# Reshaping a nanobody's interface with 2-amino-4-deoxychorismate dehydrogenase

The target was a bacterial 2-amino-4-deoxychorismate dehydrogenase: MKPVRVLGISGSPRRNGNTELLIREFMRGAEAGGHKTELIILAELKISPCTSCGSCQKTGKCIINDDMQLMHKKLLEVDCIVFASPIYFCGVSAQLKSFIDRCQTLWSRKYILKQELISPDKGKRSGYFISTAGNKDYNKVFEGAIFTVKAIFNTLDIKYTGELFFKDMEHKGDILKHPDALKMAFEAGTSLGM

The starting binder was a nanobody, numbered here sequentially along its chain: QVQLQESGGGLVQAGDSLRLSCAASGRTFSLKTMGWFRQAPGKEREFVAASFLSAYYADSVKGRFTISRNNAKNTVYLQMNSLKPEDTAVYYCVASEKINFYYGVPSPANAYWGQGTQVTVSS

In silico complex, binder last:
């Protein structure tokens, strides 16, 4: 198996929350599987929301000069992207949503400027979504977030290949009440490229 | 394009055992996870067990239920021991091309489901 580059994006609004612990285990599993990994913690970055200015439709570049400027290249270079976010109001966190909305630049390159985002020589790219919700009884709690993540993966020419969802995770540390959850995340990471 | 067929359900007494089987047919080479969910009357479907690299179980069945898988036959089994009236439910085989592990119902777009087999445990 050729090693792949794996980019993890944690949208947890605070450090060491349930979803951050899950994506860390996923990334640890990917590293154990022989892959190169990088984990980005969005709460530690300065990424302003998209302002809908329209500049990227003309230039293919975002005019907002913040930490997002480094991220467009990373998203296009890696073989696998993992998004992690707790559920807020049936969607991803504000941190992750702001990051995703700033990918309007890449959407504009692809659909407005008709540019080829990914070299045809690059192999198939994969995507994973990890999420937690406090609600234990609402089965559709992840559906809105899934639609959001599938939309950005489609823009990036990434196949949605896996998901790890856990309900009943209201408070920090609740992941420890599900002793297999971290093991599941680790195993999912080791299975990349299988 | 994957079809799942469960068998092995029935009526038993508390303390008895049952073994459920689920055979997958069609385009099975892409399946990554196979498992079992159950739905009691008036309740939501709940996770029971899944087979991936390891076997995973809901807390309510750990130590009593064992999932196993025969990849040559594309069949997953659920050995249910020490059955309780609370285990009464329709048991659904589930299979996915994705890694779907959560304590709720997988997204319907990400999973294939069997028709279900009734398990009834009398007290």
């Amino acid at each position: 198996m050729k090693p792949v580059r794996v980019l993890g994006i944690s949208g947890s609004p605070r450090r060491n929350g349930n979803t951050e612990l899950l994506i860390r285990e996923f990334m640890r599993g990917a590293e154990a599987g022989g892959h190169k990994t990088e984990l980005i913690i969005l709460a530690e970055l300065k990424i302003s929301p998209c302002t809908s200015c329209g500049s990227c439709q003309k230039t293919g570049k975002c005019i907002i000069n913040d930490d997002m400027q480094l991220m467009h290249k990373k998203l296009l270079e890696v073989d696998c992207i993992v998004f992690a976010s707790p559920i807020y109001f049936c969607g991803v966190s504000a941190q992750l949503k702001s990051f995703i909305d700033r990918c309007q630049t890449l959407w504009s390159r692809k659909y407005i400027l008709k540019q080829e985002l990914i070299s045809p020589d690059k192999g198939k790219r994969s995507g994973y979504f990890i999420s937690t919700a406090g609600n234990k009884d609402y089965n559709k709690v992840f559906e809105g977030a899934i639609f959001t993540v599938k939309a950005i993966f489609n823009t990036l020419d990434i196949k949605y290949t896996g998901e790890l969802f856990f309900k009943d995770m209201e408070h920090k540390g609740d992941i420890l009440k599900h002793p297999d959850a971290l093991k599941m995340a680790f195993e999912a990471g080791t299975s990349l490229g299988m | 394009q994957v079809q799942l067929q469960e068998s092995g359900g029935g009526l038993v007494q508390a303390g008895d055992s049952l073994r459920l089987s689920c055979a997958a047919s069609g385009r099975t080479f892409s399946l990554k996870t196979m498992g079992w969910f159950r739905q009691a009357p008036g309740k939501e479907r709940e996770f029971v067990a899944a087979s991936f690299l390891s076997a995973y179980y809901a807390d309510s069945v750990k130590g009593r239920f064992t999932i196993s898988r025969n990849n040559a036959k594309n069949t997953v089994y659920l050995q249910m021991n020490s059955l309780k009236p609370e285990d009464t439910a329709v048991y659904y085989c589930v299979a996915s091309e994705k890694i779907n592990f959560y304590y709720g119902v997988p997204s319907p777009a990400n999973a294939y489901w069997g028709q279900g087999t009734q398990v009834t445990v009398s007290s």

Its CDR3 lay along a target strand, where binder Ile99 and Phe101 paired backbone to backbone with target Glu163 and Phe165. CDR2 rested on a target helix, with binder Ser54 and Tyr56 hydrogen bonding to its Glu187. Framework Lys62 formed a salt bridge with target Asp180.

However plausible, all structures and binding effects here were computed, not measured. Each mutant was built on and compared with the incumbent, the best design so far.

## 1. Phe52Tyr, Tyr57Phe and Lys98Gln

With Phe52Tyr and Tyr57Phe in CDR2 and Lys98Gln in CDR3, the predicted interaction suffered. Binder Phe52 had packed against target Glu187 and Ala188, Tyr57 had grazed target Asp180, and Lys98 had hydrogen bonded to the target's Tyr160 backbone. The mutant could not be placed reliably, leaving the cause open. The starting design stayed.

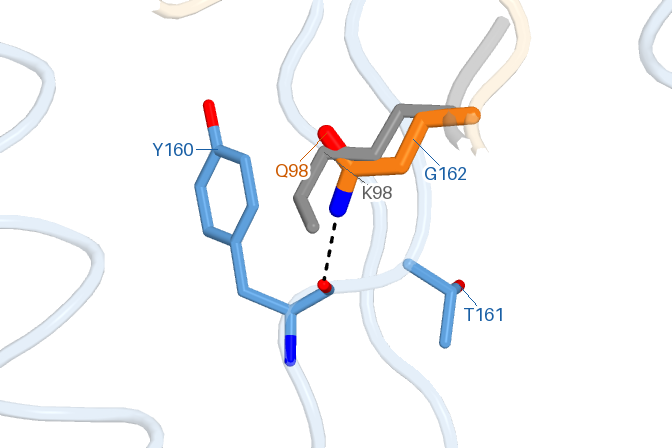
Lys98Gln near target Tyr160, Thr161 and Gly162, with the old side chain gray, the new one orange and the target blue. Dashes in these pictures mark polar contacts in a single prediction; a bond that most other predictions lack is treated as absent in the text.

## 2. Glu97Asp

Our model estimated that Glu97Asp in CDR3 boosted binding. The glutamate had only brushed target Thr161, and the shorter aspartate, equally charged, made no lasting contact. The contacts did not explain the gain, but this mutant became the incumbent.

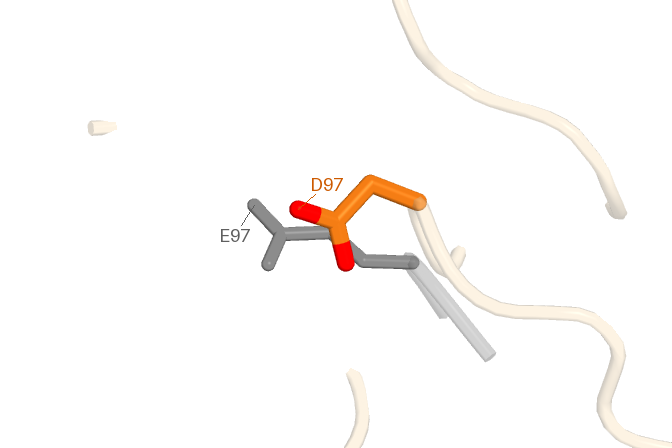
Glu97Asp, with no target residue close enough to draw.

## 3. Ser54Lys

With Ser54Lys in CDR2, the binder was expected to hold the target far more loosely. Serine had bonded to target Glu187 through both backbone and side chain. Lysine might seem a natural partner for glutamate, but it gave no trustworthy pose and was dropped. Perhaps it was too long, or was repelled by target Lys183.

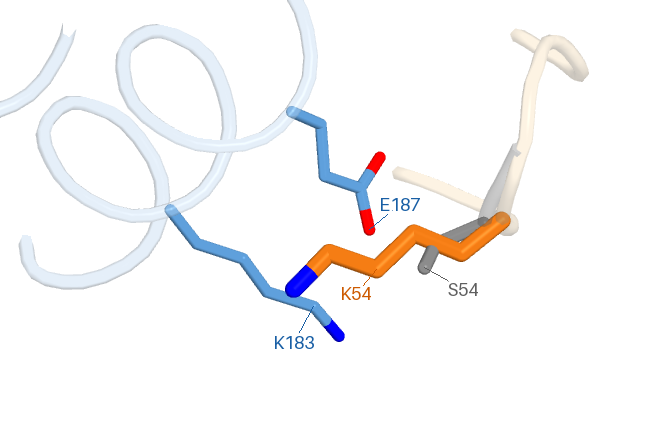
Ser54Lys beside target Lys183 and Glu187, with the mutant laid onto the earlier pose.

## 4. Tyr56Ile and Asn110Leu

For Tyr56Ile in CDR2 with Asn110Leu in CDR3, the model reported greatly impaired binding. Tyrosine had covered target Asp180, Lys183 and Met184 and bonded to Glu187, whereas isoleucine packed only on Asp180. Leucine could not replace asparagine's hydrogen bond to target Glu163, and binder Ser54 lost its backbone bond to target Glu187. Either substitution could have been responsible, and neither was kept.

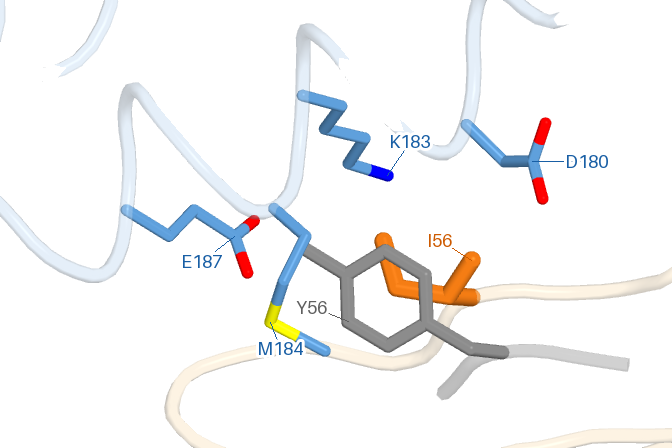
Tyr56Ile beside target Asp180, Lys183, Met184 and Glu187.

## 5. Ile99Val and Ala109Thr

The computed interaction benefited from Ile99Val and Ala109Thr, both in CDR3. Valine preserved isoleucine's strand pairing and its packing on target Tyr128 and Ala188. Threonine bonded to target Glu143, where alanine had made no steady contact. Binder Asn100 and Tyr103 also gained bonds to the target backbone, suggesting a better seated loop. The pair joined the incumbent, their separate contributions unknown.

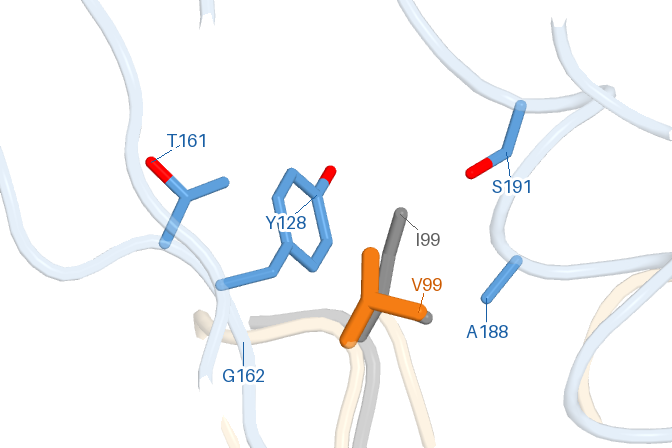
Ile99Val among target Tyr128, Thr161, Gly162, Ala188 and Ser191.

## 6. Tyr56Phe, Val105Ser and Pro108Ser

By our model's estimate, Tyr56Phe in CDR2 with Val105Ser and Pro108Ser in CDR3 diminished binding. Phenylalanine kept the helix packing but lacked the hydroxyl that had bonded to target Glu187. Residue 105 moved from target Phe165 to Lys167, and Ser108 merely skimmed target Glu143. Binder Asn100 and Tyr103 lost their recently gained bonds, hinting at a disturbed loop. The incumbent stood.

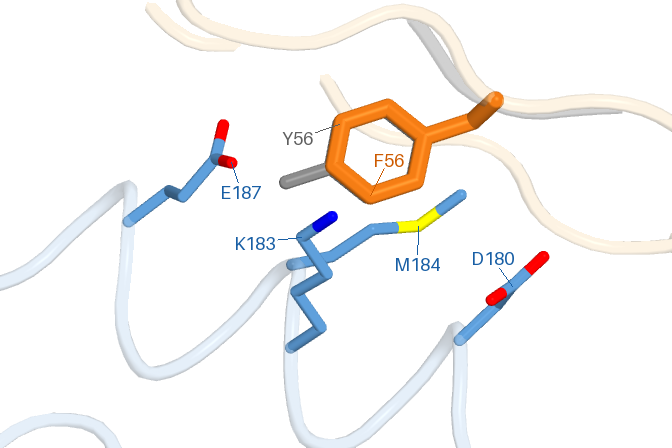
Tyr56Phe beside target Asp180, Lys183, Met184 and Glu187.

## 7. Lys98Tyr

Once Lys98Tyr was introduced in CDR3, the binder was predicted to bind more loosely. The ring packed on target Tyr160 and Thr161, as lysine had. Despite some new contacts elsewhere, binder Asn100 and Tyr103 lost bonds to target Glu163 and His178, respectively. The bulkier residue may have nudged the loop, and lysine was retained.

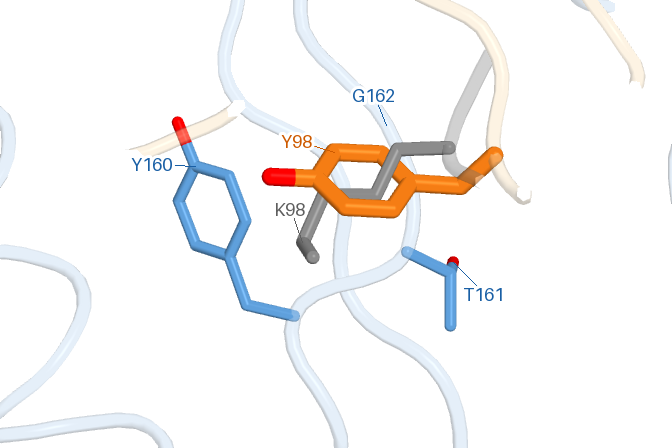
Lys98Tyr near target Tyr160, Thr161 and Gly162.

## 8. Val105Ser and Pro106Ala

Model output for Val105Ser and Pro106Ala in CDR3 indicated impaired binding. Residue 105 traded packing on target Phe165 for hydrogen bonds to target Lys136 and Lys167, while residue 106 moved from target Asn139 to Lys167. Binder Leu53 also left target Met194. The polar gains apparently did not repay the lost packing, and the incumbent remained.

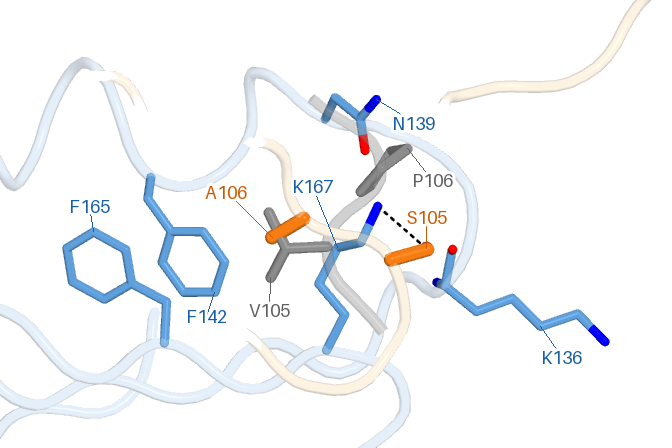
Val105Ser and Pro106Ala near target Lys136, Asn139, Phe142, Phe165 and Lys167.

## 9. Phe52Ile and Gly104Ala

With Phe52Ile in CDR2 and Gly104Ala in CDR3, the modelled interaction suffered badly. The phenylalanine had lain against target Glu187 and Ser191, while the glycine had lightly touched target Lys167 and Asp168. No dependable pose emerged to distinguish a lost ring from a stiffened loop. Both substitutions were discarded.

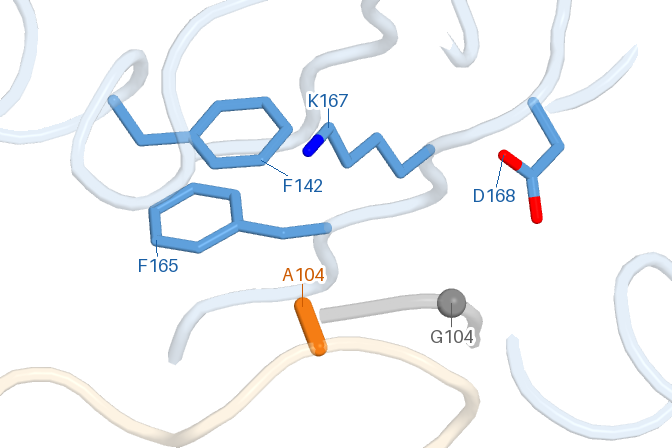
Gly104Ala near target Phe142, Phe165, Lys167 and Asp168, with the mutant laid onto the earlier pose.

## 10. Tyr56Phe, Asn100Arg and Thr109Ser

Our model estimated that Tyr56Phe in CDR2, together with Asn100Arg and Thr109Ser in CDR3, diminished binding. Phe56 again packed without bonding to target Glu187. Arginine formed a salt bridge with target Glu163, but asparagine's bond to that residue's backbone vanished, as did binder Asn110's contacts there. Ser109 lost the bond to target Glu143. The salt bridge seemingly could not offset these losses, so the incumbent stayed.

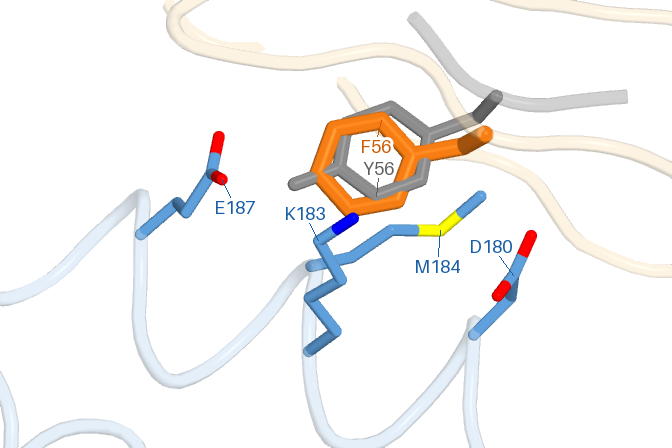
Tyr56Phe near target Asp180, Lys183, Met184 and Glu187.

## 11. Tyr56Phe, Val105Ser and Pro106Ala

With Tyr56Phe in CDR2 and Val105Ser and Pro106Ala in CDR3, the binder was predicted to bind far more tightly. Ser105 now bonded to target Asp168 through backbone and side chain, and Ala106 took over the packing on target Phe165. Phe56 lay on target Lys183, Met184 and Glu187. The backbones of binder Ala55 and Tyr57 gained bonds to target Lys183 and Asp180, and framework Phe47 reached target Met184.

Only Tyr56Phe separated this design from mutant 8, so it made the difference in that background, perhaps by letting CDR2 resettle on the helix. Yet it had also appeared in unsuccessful mutants 6 and 10, so its value seemed to depend on its partners. All three substitutions entered the incumbent.

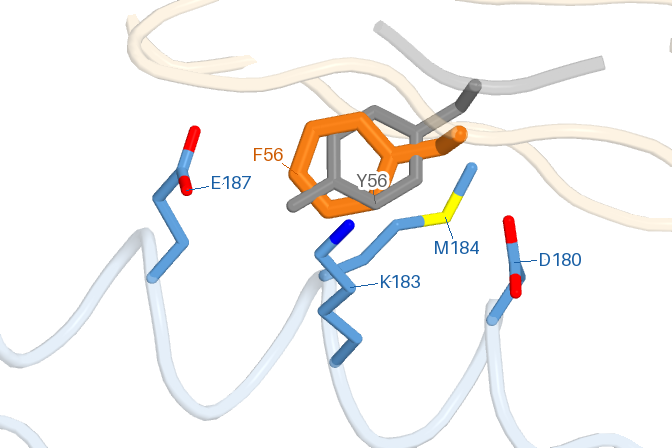
Tyr56Phe alongside target Asp180, Lys183, Met184 and Glu187.

## 12. Gly104Gln

For Gly104Gln in CDR3, the model returned severely impaired binding. The new residue's backbone bonded to target Lys167, but binder Leu53 and Ala55 lost their bonds to the target helix. Glycine permits backbone angles that other residues resist, and the loop may have needed that freedom. Glycine stayed.

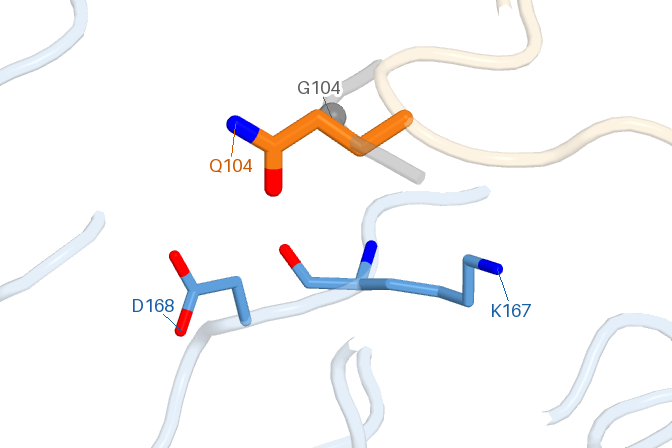
Gly104Gln near target Lys167 and Asp168.

## 13. Tyr102Phe

Under Tyr102Phe in CDR3, the predicted interaction suffered greatly. Tyrosine had bonded to target Glu163 and packed on it and Phe165, whereas phenylalanine held no steady contact. Binder Phe47, Ala55 and Tyr57 also lost their helix contacts. The hydroxyl probably anchored the ring, and tyrosine was kept.

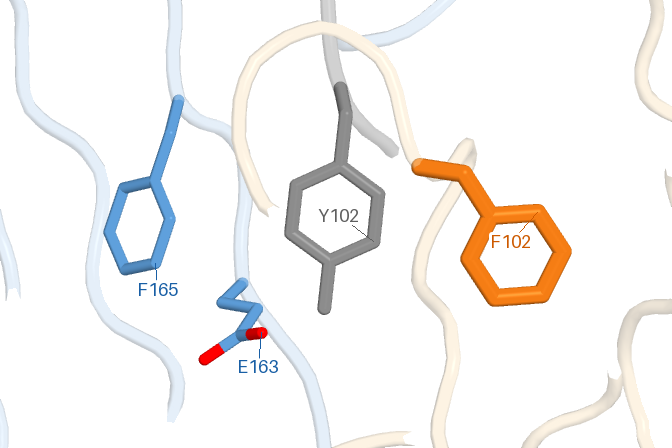
Tyr102Phe beside target Glu163 and Phe165.

## 14. Asp59Asn, Asn100Arg and Gly104Tyr

Our model estimated that Asp59Asn in CDR2, with Asn100Arg and Gly104Tyr in CDR3, sharply diminished binding. Residue 59 switched its bond from target His178 to the Lys177 backbone. Arg100 again exchanged a hydrogen bond for a salt bridge at target Glu163, and Tyr104 packed on target Lys167. Binder Ala55 and Tyr57 lost their helix bonds. The result fitted a need for glycine at 104 without isolating it, and the incumbent held.

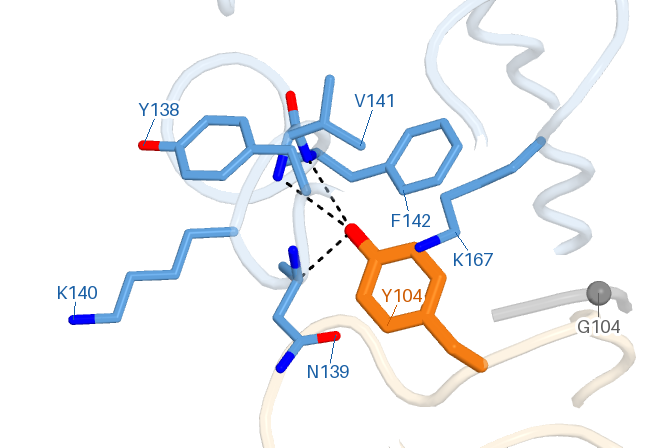
Gly104Tyr near target Tyr138, Asn139, Lys140, Val141, Phe142 and Lys167, with the old binder laid onto the new pose.

## 15. Tyr102Trp

With Tyr102Trp in CDR3, the binder was expected to bind much more loosely. Tryptophan still packed on target Glu163 and Phe165 but made no hydrogen bond, and the same helix contacts disappeared as with phenylalanine. Aromatic packing alone appeared insufficient, so tyrosine remained.

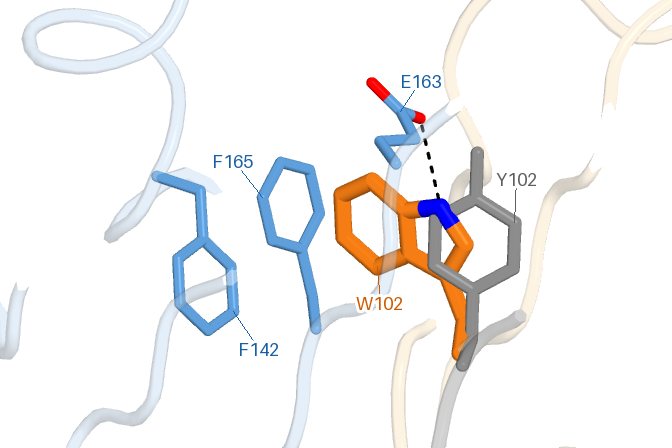
Tyr102Trp beside target Phe142, Glu163 and Phe165.

## 16. Phe101His, Ser105Asn and Ser107Gly

Model output for Phe101His, Ser105Asn and Ser107Gly in CDR3 showed heavily impaired binding. Phenylalanine had paired with the target strand and packed on target Leu164, Met184 and Ala188, a nonpolar patch probably ill suited to histidine, which only grazed target Glu163. Asn105 left target Asp168 for the strand, Gly107 lost a faint contact with target Asn139, and the pose shifted. Blame could not be apportioned, and the incumbent stayed.

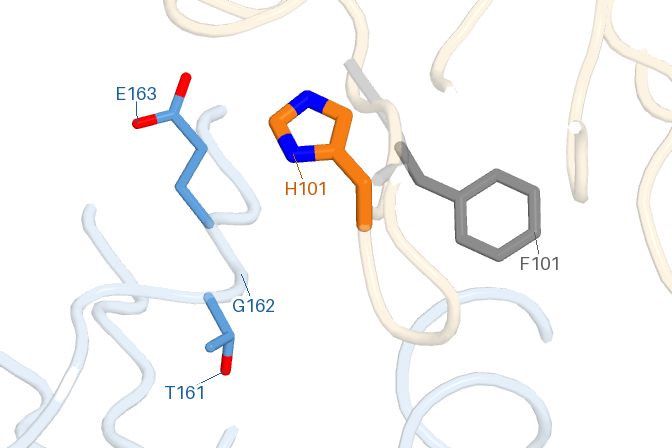
Phe101His near target Thr161, Gly162 and Glu163, with the old binder laid onto the new pose.

## What the predictions favored

Mutant 11 was the best design overall, with a confidently modelled interface and far better predicted binding than the start. It carried Tyr56Phe, Glu97Asp, Ile99Val, Val105Ser, Pro106Ala and Ala109Thr.

Its sequence was: QVQLQESGGGLVQAGDSLRLSCAASGRTFSLKTMGWFRQAPGKEREFVAASFLSAFYADSVKGRFTISRNNAKNTVYLQMNSLKPEDTAVYYCVASDKVNFYYGSASPTNAYWGQGTQVTVSS

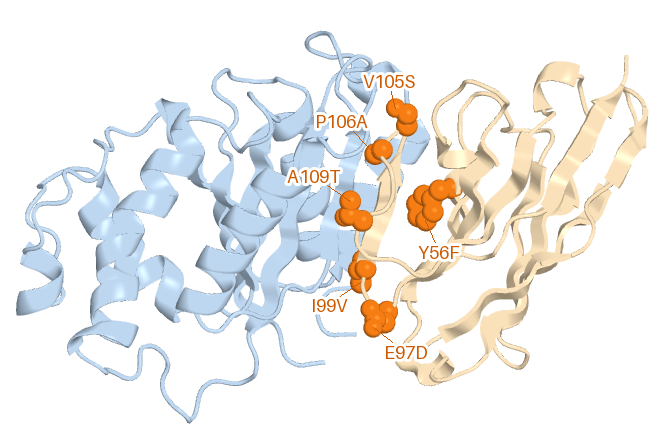
The final complex, with the target pale blue, the binder pale orange and the side chains that differ from the start as orange spheres.

Along the target strand, the predictions favored backbone pairing by binder residues 99, 101 and 103. Their side chains supplied the packing: valine against target Tyr128 and Ala188, phenylalanine against target Leu164 and Met184, and tyrosine against target Phe166 and Met169. Position 102 called for tyrosine, bonded to target Glu163, and 104 for glycine. The best design also bonded to target Glu163 through Asn100 and Thr109.

On the target helix, the predictions favored a small hydrogen-bonding residue at binder position 54, facing target Glu187, with aromatic rings at 52 and 56. Phe56 was preferred only alongside Ser105 and Ala106, which met target Asp168 and Phe165.

The models argued against lysine at 54, tyrosine at 98, a side chain at 104 and other aromatics at 102. Mutants with arginine at 100 also fared worse despite a new salt bridge, suggesting that an added contact is worth little if it unsettles the surrounding hydrogen bonds.